Shaping a minibinder for a Bacillaceae head-tail connector protein

The starting design is a helical minibinder of 72 residues, and the modelling cannot place it reliably on its target, a head-tail connector protein from Bacillaceae (possibly just one domain of it). All structures and binding outcomes here are computed, not measured.

Starting binder: MNDFEKEAIERFIELMKKEGLTDDEIRANMIIAITLAEVAGASDNPKGRELFKDLALPILKDRSKLIKRLNN

Target: MLELAKEYLRVDGNDEDLIIRSLIDTAKQYIKSATNVDYKEDNHAYKMVVLLLTTRWYENRNLVGKNDDLDYTISSMLLQIELDGDSREVN

The two are predicted to dock like this:
């Protein structure tokens, strides 16, 4: 997670690792609250929403009002996480 | 739209076809497919672009399986 977020954000060095880890943990809690599904490494939609929230919050200080399709996509992936979590629990 | 994003979208469409989605089902998911390609392409880091594209492929695969399950 941390290295993938840093590659996307083009963050060099380790000076912001604590901040980025904290954003990652916050995103996991947000998704858990929204879907009632715990994070798993093999849940690709979950990983993507964690990364999108982390990068949005990291860069959010600089961005304003551009993301209707991104918001739709995040909401759709949250629904996918919830529905896929139900399917995985049945097994 | 740049060449990376166009290629990623073509791959995403091919994946959805391979998973058995109809043309109507693919069209209904084009906003998500295009958005994921644009998110990947927004990175200035070529490695970051490829990593995000590679993450999007299994998302669309799992989504396609859910669509088939919900439509049956």
């Amino acid at each position: 997670m941390l290295e993938l977020a840093k590659e996307y954000l083009r963050v060099d060095g380790n000076d912001e690792d604590l901040i980025i880890r904290s954003l990652i943990d916050t995103a996991k809690q947000y998704i858990k609250s929204a879907t009632n599904v715990d994070y798993k490494e093999d849940n690709h939609a979950y990983k993507m929403v964690v990364l999108l929230l982390t990068t949005r919050w990291y860069e959010n200080r600089n961005l304003v009002g551009k993301n209707d399709d991104l918001d739709y996509t995040i909401s759709s992936m949250l629904l996918q996480i919830e529905l896929d979590g139900d399917s995985r629990e049945v097994n | 739209m740049n060449d990376f994003e166009k290629e990623a979208i073509e791959r995403f469409i091919e994946l959805m076809k391979k998973e058995g989605l109809t043309d109507d089902e693919i069209r209904a998911n084009m906003i998500i497919a295009i958005t994921l390609a644009e998110v990947a392409g927004a990175s200035d880091n070529p490695k970051g672009r490829e990593l995000f594209k590679d993450l999007a492929l299994p998302i669309l695969k799992d989504r396609s399986k859910l669509i088939k399950r919900l439509n049956n």

Mutations are always in the binder. Each variant is compared with the parent, the best design up to that point.

Asp3 in the binder's first helix and Val39 in its second have no dependable contacts, since the design has no settled position. What would you expect from D3E/V39E? Expect weaker binding, likely. The variant is just as hard to place, so contacts offer no explanation, and the start remains the parent.

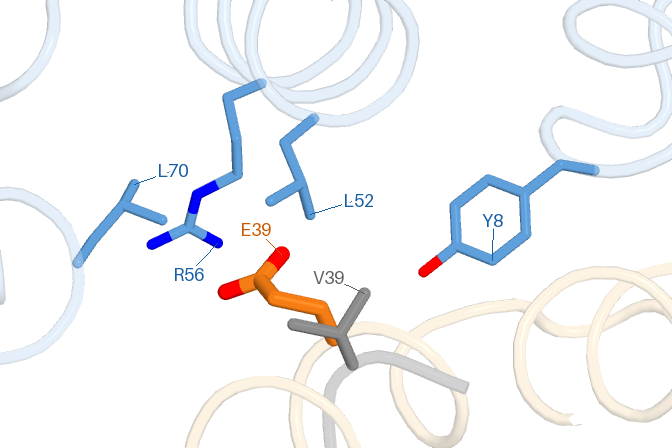
V39E near target Tyr8, Leu52, Arg56 and Leu70, with the old side chain gray, the new one orange and target residues blue. The close-ups each come from a single predicted structure, whose polar contacts are dashed; a bond that most other predictions lack is treated as absent in the text.

The binder's Asp3, loop residue Asp44 and third-helix Ile59 likewise have no known partners. Does D3E/D44E/I59A bind more tightly than the parent? Yes, it is predicted to, and it becomes the parent. The binder now settles into place: Ala59 rests against target His44 and hydrogen-bonds through its backbone to target Gln80. Glu44 grazes target Arg10, while Glu3 makes no lasting contact. A smaller residue at 59 may let the helix approach, though the mutations are not tested separately.

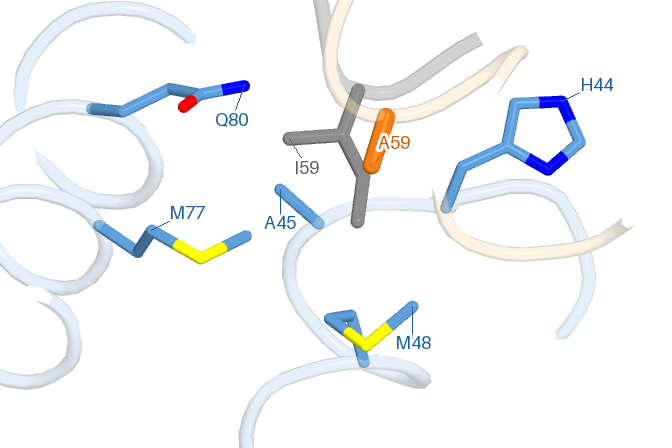
I59A with target His44, Ala45, Met48, Met77 and Gln80.

Binder Ile34, in the second helix, has no regular partner, while Pro58, in the third, lies against target His44. If we make I34K/P58A, do we lose affinity? No, we are predicted to gain it, and both mutations are kept. Ala58 still meets His44, Lys34 stays free, and binder Leu55 loses touch with target Leu51. The contacts do not explain the gain; removing a proline may steady the helix.

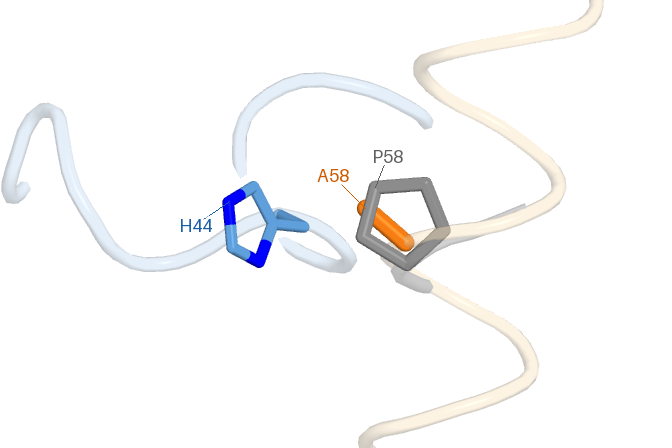
P58A beside target His44.

On the binder, Ala28 brushes target Tyr72, Gly48 brushes target Glu7 and Tyr8, and Asp62 hydrogen-bonds to target His44. Imagine a version differing only by A28L/G48W/D62W. How would its affinity compare? It is predicted to be far lower, and the variant is dropped. No reliable pose remains. Bulky groups in place of small ones may crowd the interface, and tryptophan gives up the carboxylate that held His44.

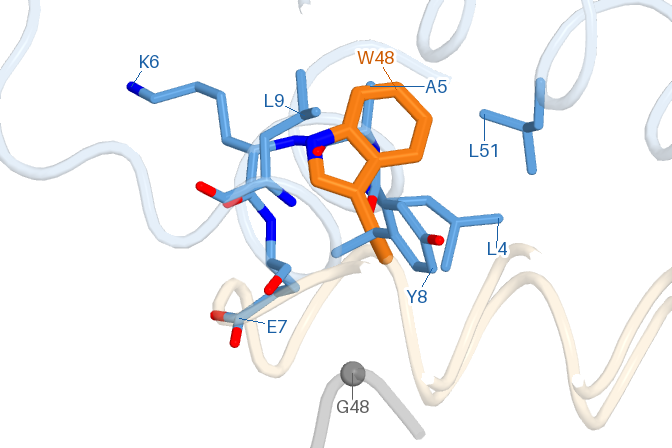
G48W, overlaid on the parent's pose, near target Leu4, Glu7, Tyr8 and Leu51.

Binder Thr35 sits against target Leu70 and Thr73, and binder Leu66, in the third helix, against target Gln80, Leu83 and Asp84. What should T35G/L66V do? Expect much weaker binding, so the parent stays. Gly35 only skims Thr73, and Val66 reaches only Asp84. Binder Ala59 shifts from target His44 to Ala45 and Met48, and binder Glu38 comes near the like-charged target Asp69. Shortening both side chains probably removes useful packing.

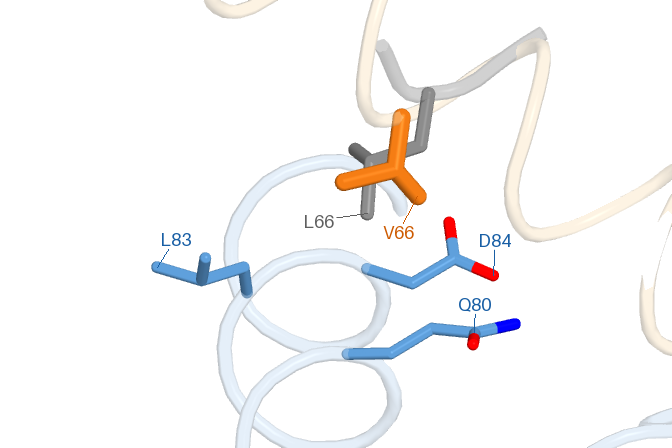
L66V with target Gln80, Leu83 and Asp84.

The binder's third-helix Phe52 nestles among target Tyr8, Met48 and Leu51, while Ala59 meets target His44 and Gln80. Is F52M/A59W a tighter binder? No; predicted binding is far weaker, and it is set aside. Met52 keeps the same partners, and Trp59 adds target Ala45 and Met77. Yet binder Arg63 loses its hydrogen bonds to target Ser76, and binder Leu66 leaves target Asp84. Tryptophan may wedge the helix out of position, so extra contacts need not mean a better fit.

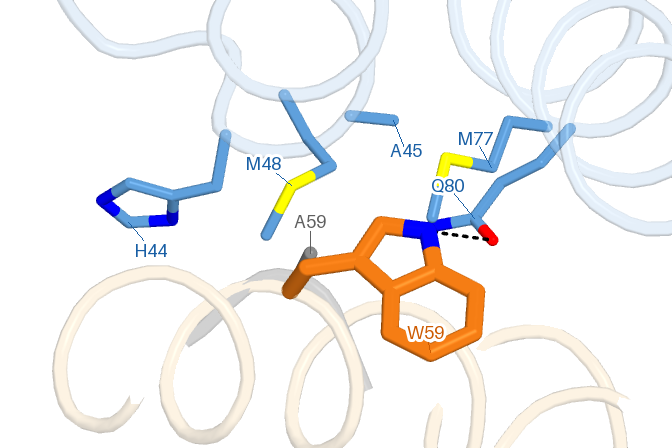
A59W among target His44, Ala45, Met48, Met77 and Gln80.

Binder Leu51, also in the third helix, covers target Leu4 and Glu7, and Ala59 adjoins target His44 and Gln80. Does L51A/A59R cost affinity? Yes, predicted affinity falls sharply, and the parent stands. The binder can no longer be placed with confidence. Lost hydrophobic cover at 51 could be responsible, as could bulk at 59, where isoleucine and tryptophan also accompany poorer designs.

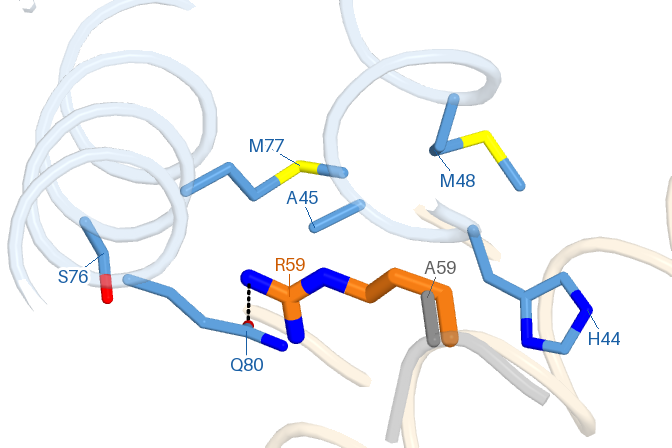
A59R with target His44, Met48, Ser76, Met77 and Gln80.

In the same helix, binder Lys47 leans on target Glu7 and Ala58 on target His44. How would a version with K47R/A58V compare? Its predicted affinity is much lower, with no dependable pose, and it is discarded. Arginine keeps the charge but changes the shape, and branched valine suits a helix less well than alanine; either might matter.

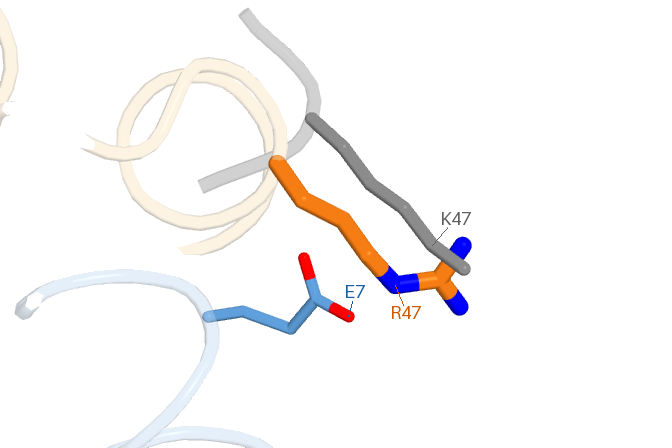
K47R, overlaid on the parent's pose, beside target Glu7.

In the binder's second helix, Ile32 touches target Tyr72, Thr73 and Ser76. Val39 touches target Tyr8 and Leu52, with a backbone hydrogen bond to Tyr8. What would you expect from I32V/V39E? Expect stronger binding, probably; this is the new parent. Val32 lets go of Ser76, and binder Leu36 reaches target Met77, although Arg63 loses its bond to the Ser76 backbone. Glu39 keeps its own backbone bond and lies against target Leu52 and Leu70. The smaller valine may let the helix seat better. V39E also appeared in a weaker variant earlier, so its effect may depend on its companions.

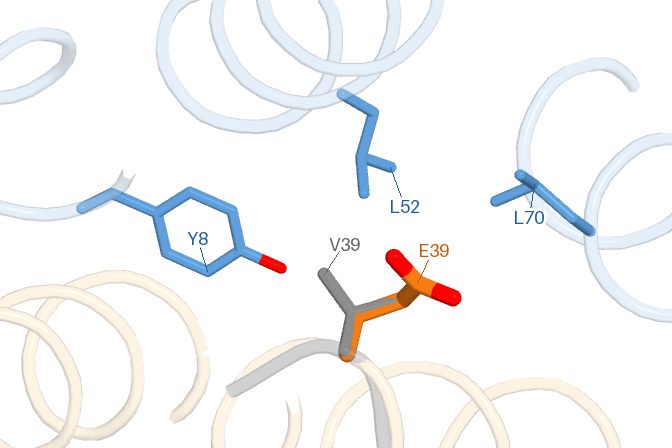
V39E with target Tyr8, Leu52 and Leu70.

Binder Pro46, early in the third helix, has no lasting contact; Lys47 meets target Glu7, and Leu66 meets target Gln80, Leu83 and Asp84. Does P46A/K47E/L66I bind more tightly? No; binding is predicted to be much weaker, and the parent is retained. The pose becomes uncertain. Glutamate at 47 could repel Glu7, but since the arginine variant also fared badly, charge may be only part of the story.

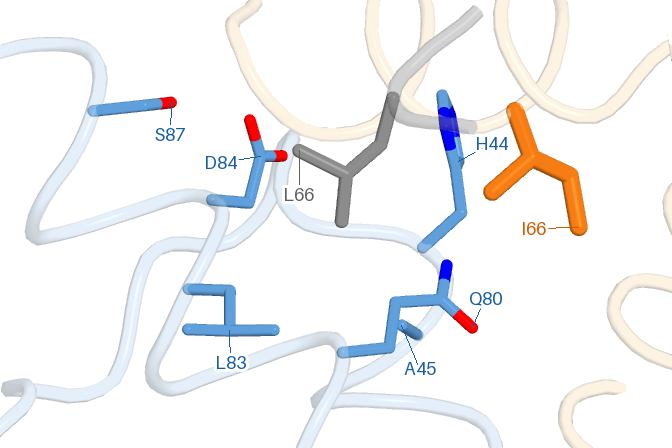
L66I, overlaid on the parent's pose, near target Gln80, Leu83, Asp84 and Ser87.

Binder Leu55 lies against target His44, Lys47 and Met48, with Leu66 farther along the helix at target Gln80, Leu83 and Asp84. If we make L55R/L66F, do we lose affinity? Yes, predicted affinity drops steeply, and neither mutation is kept. Arg55 leaves His44 and Met48 for target Leu4 and sits close to the target's positive Lys47, which probably repels it. Phe66 misses Asp84, and the binder's Val32 and Leu36 lose contacts too.

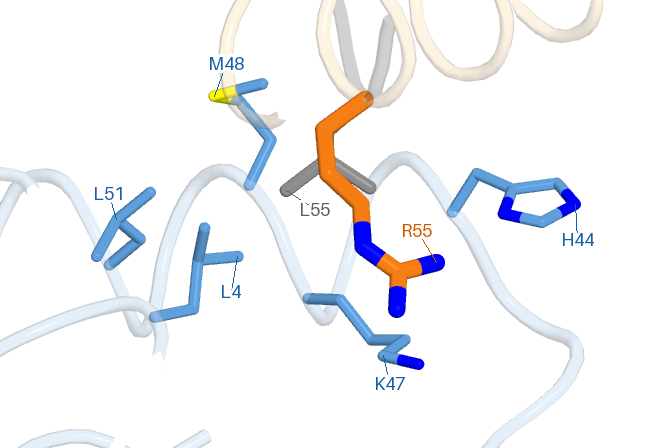
L55R with target Leu4, His44, Lys47, Met48 and Leu51.

In the second helix, binder Asn29 has no regular partner and Val32 touches target Tyr72 and Thr73. Imagine the parent with N29Q/V32I. How would it compare? Predicted affinity is far lower, so the parent stays. Gln29 remains free and Ile32 keeps both partners, but the binder loses the hydrogen bonds from Thr35 to target Thr73 and from Arg63 to target Ser76, along with Leu36's contact with target Met77. One extra carbon at 32 may disturb the seating, though Gln29 could contribute.

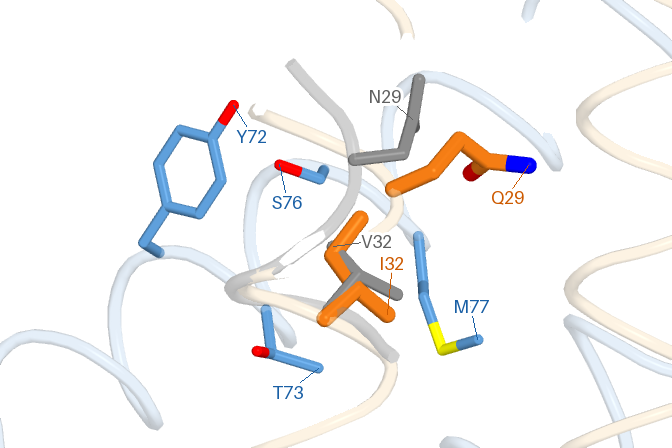
N29Q/V32I with target Tyr72, Thr73, Ser76 and Met77.

Binder Val32 still meets target Tyr72 and Thr73, and binder Leu51 covers target Leu4 and Glu7. What should V32L/L51E do? Expect weaker binding, likely, leaving the parent unchanged. Leu32 trades Tyr72 for target Met77, which binder Leu36 again loses. Glu51 keeps its neighbours but brings a negative charge next to Glu7. Crowding and repulsion are both plausible causes.

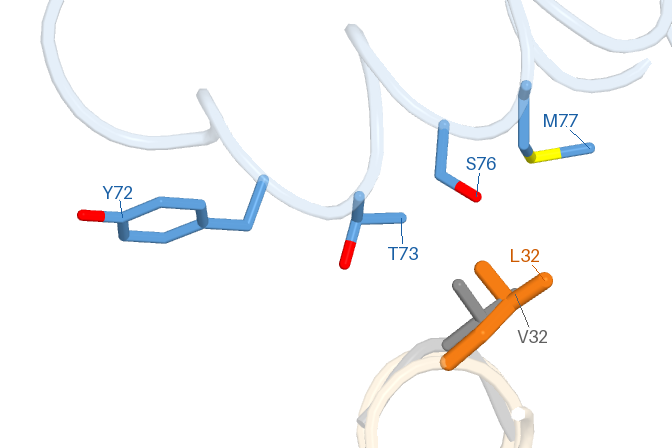
V32L with target Tyr72, Thr73, Ser76 and Met77.

Binder Lys47 rests on target Glu7, while Arg63, in the third helix, hydrogen-bonds to target Ser76 and Gln80. Is K47Y/R63L tighter than the parent? No; it is predicted to bind far more weakly and is not kept. No trustworthy pose emerges. Leucine cannot make arginine's side-chain hydrogen bonds, and tyrosine removes a positive charge beside Glu7, so both are suspects.

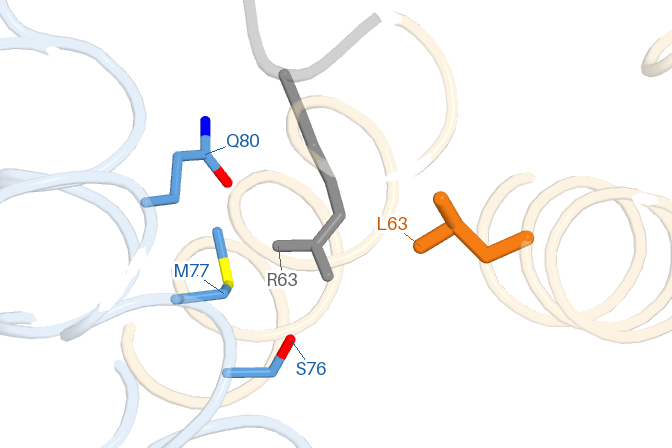
R63L, overlaid on the parent's pose, near target Ser76, Met77 and Gln80.

Binder Ala40, in the second helix, just grazes target Tyr8, and Pro46 has no steady partner. Does A40I/P46W cost affinity? Yes, the predicted loss is large, and the parent stands. The binder's position is again unresolved. Isoleucine may crowd Tyr8, or proline may help shape the start of the third helix, which would also fit the poor showing of the Ala46 variant.

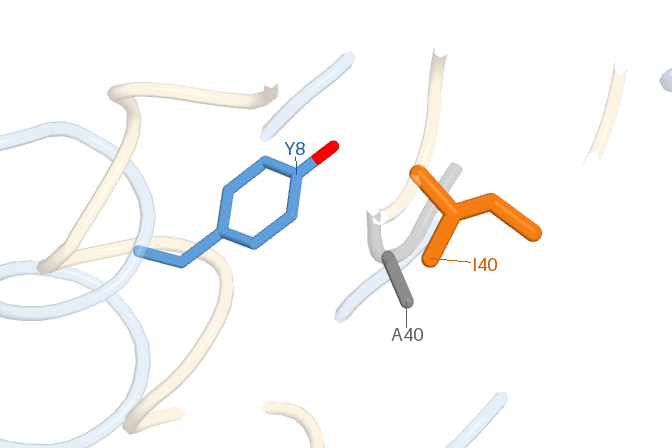
A40I, overlaid on the parent's pose, beside target Tyr8.

Neither Arg27 nor Glu38, both in the binder's second helix, holds a lasting target contact. How would a version with R27E/E38K compare? Its predicted affinity is higher, and it becomes the parent. Neither new residue engages the target, and binder Glu39 loses target Leu70, so contacts do not account for the gain. Lysine at 38 might suit the neighbourhood of target Asp69 better than glutamate.

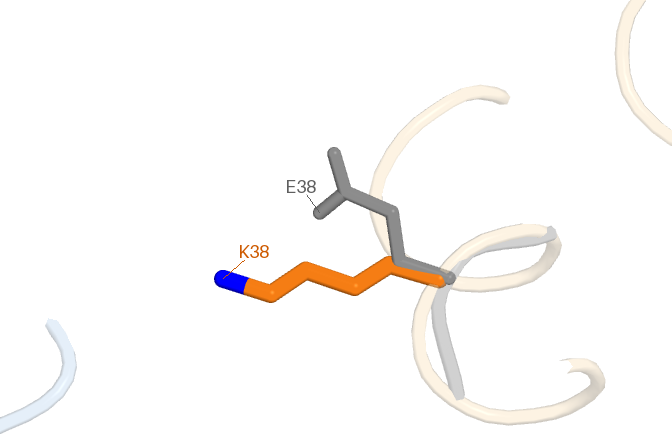
E38K, with no target residue close enough to be drawn.

That variant is the best overall. It carries D3E/R27E/I32V/I34K/E38K/V39E/D44E/P58A/I59A, has a confidently modelled interface, and is predicted to bind far better than the start.

Final binder: MNEFEKEAIERFIELMKKEGLTDDEIEANMIVAKTLAKEAGASENPKGRELFKDLALAALKDRSKLIKRLNN

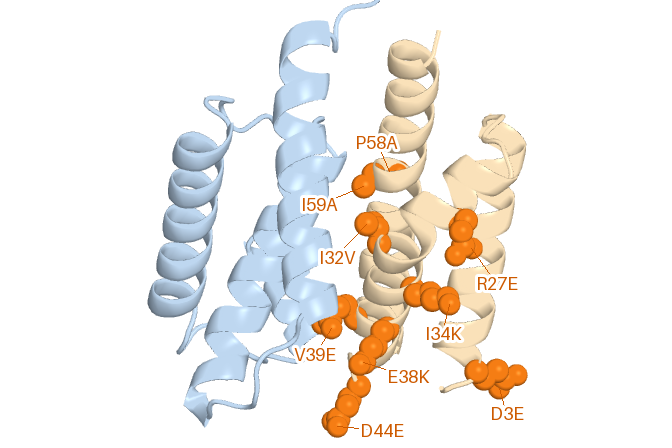
The final complex, with the target pale blue, the binder pale orange and side chains that differ from the start as orange spheres.

The predictions favor a binder that lays its second and third helices against this target, although every variant changes several residues, so single-position preferences are inferences. In the second helix, they favor hydrophobic Ile31, compact Val32, hydrogen-bonding Thr35 and Leu36 along the target's stretch from Asp69 to Met77. Binder Glu39, Ser43 and Asn45 then hydrogen-bond to target Glu7 and Tyr8, and Glu44 pairs with target Arg10.

In the third helix, the predictions favor Lys47 beside target Glu7, hydrophobic Leu51, Phe52 and Leu55 over target Leu4, Tyr8 and Met48, and small alanines at 58 and 59 against target His44. Beyond these, binder Leu66 fits target Gln80, Leu83 and Asp84, while charged side chains supply the polar links: Asp62 to target His44 and Arg88, Arg63 to target Ser76 and Gln80, and Arg69 to target Asp84.

They disfavor added bulk at binder positions 32, 40, 48, 58 and 59, like charges facing target Glu7 or Lys47, and replacing the binder's Pro46, Lys47 or Leu66, even with a close chemical relative.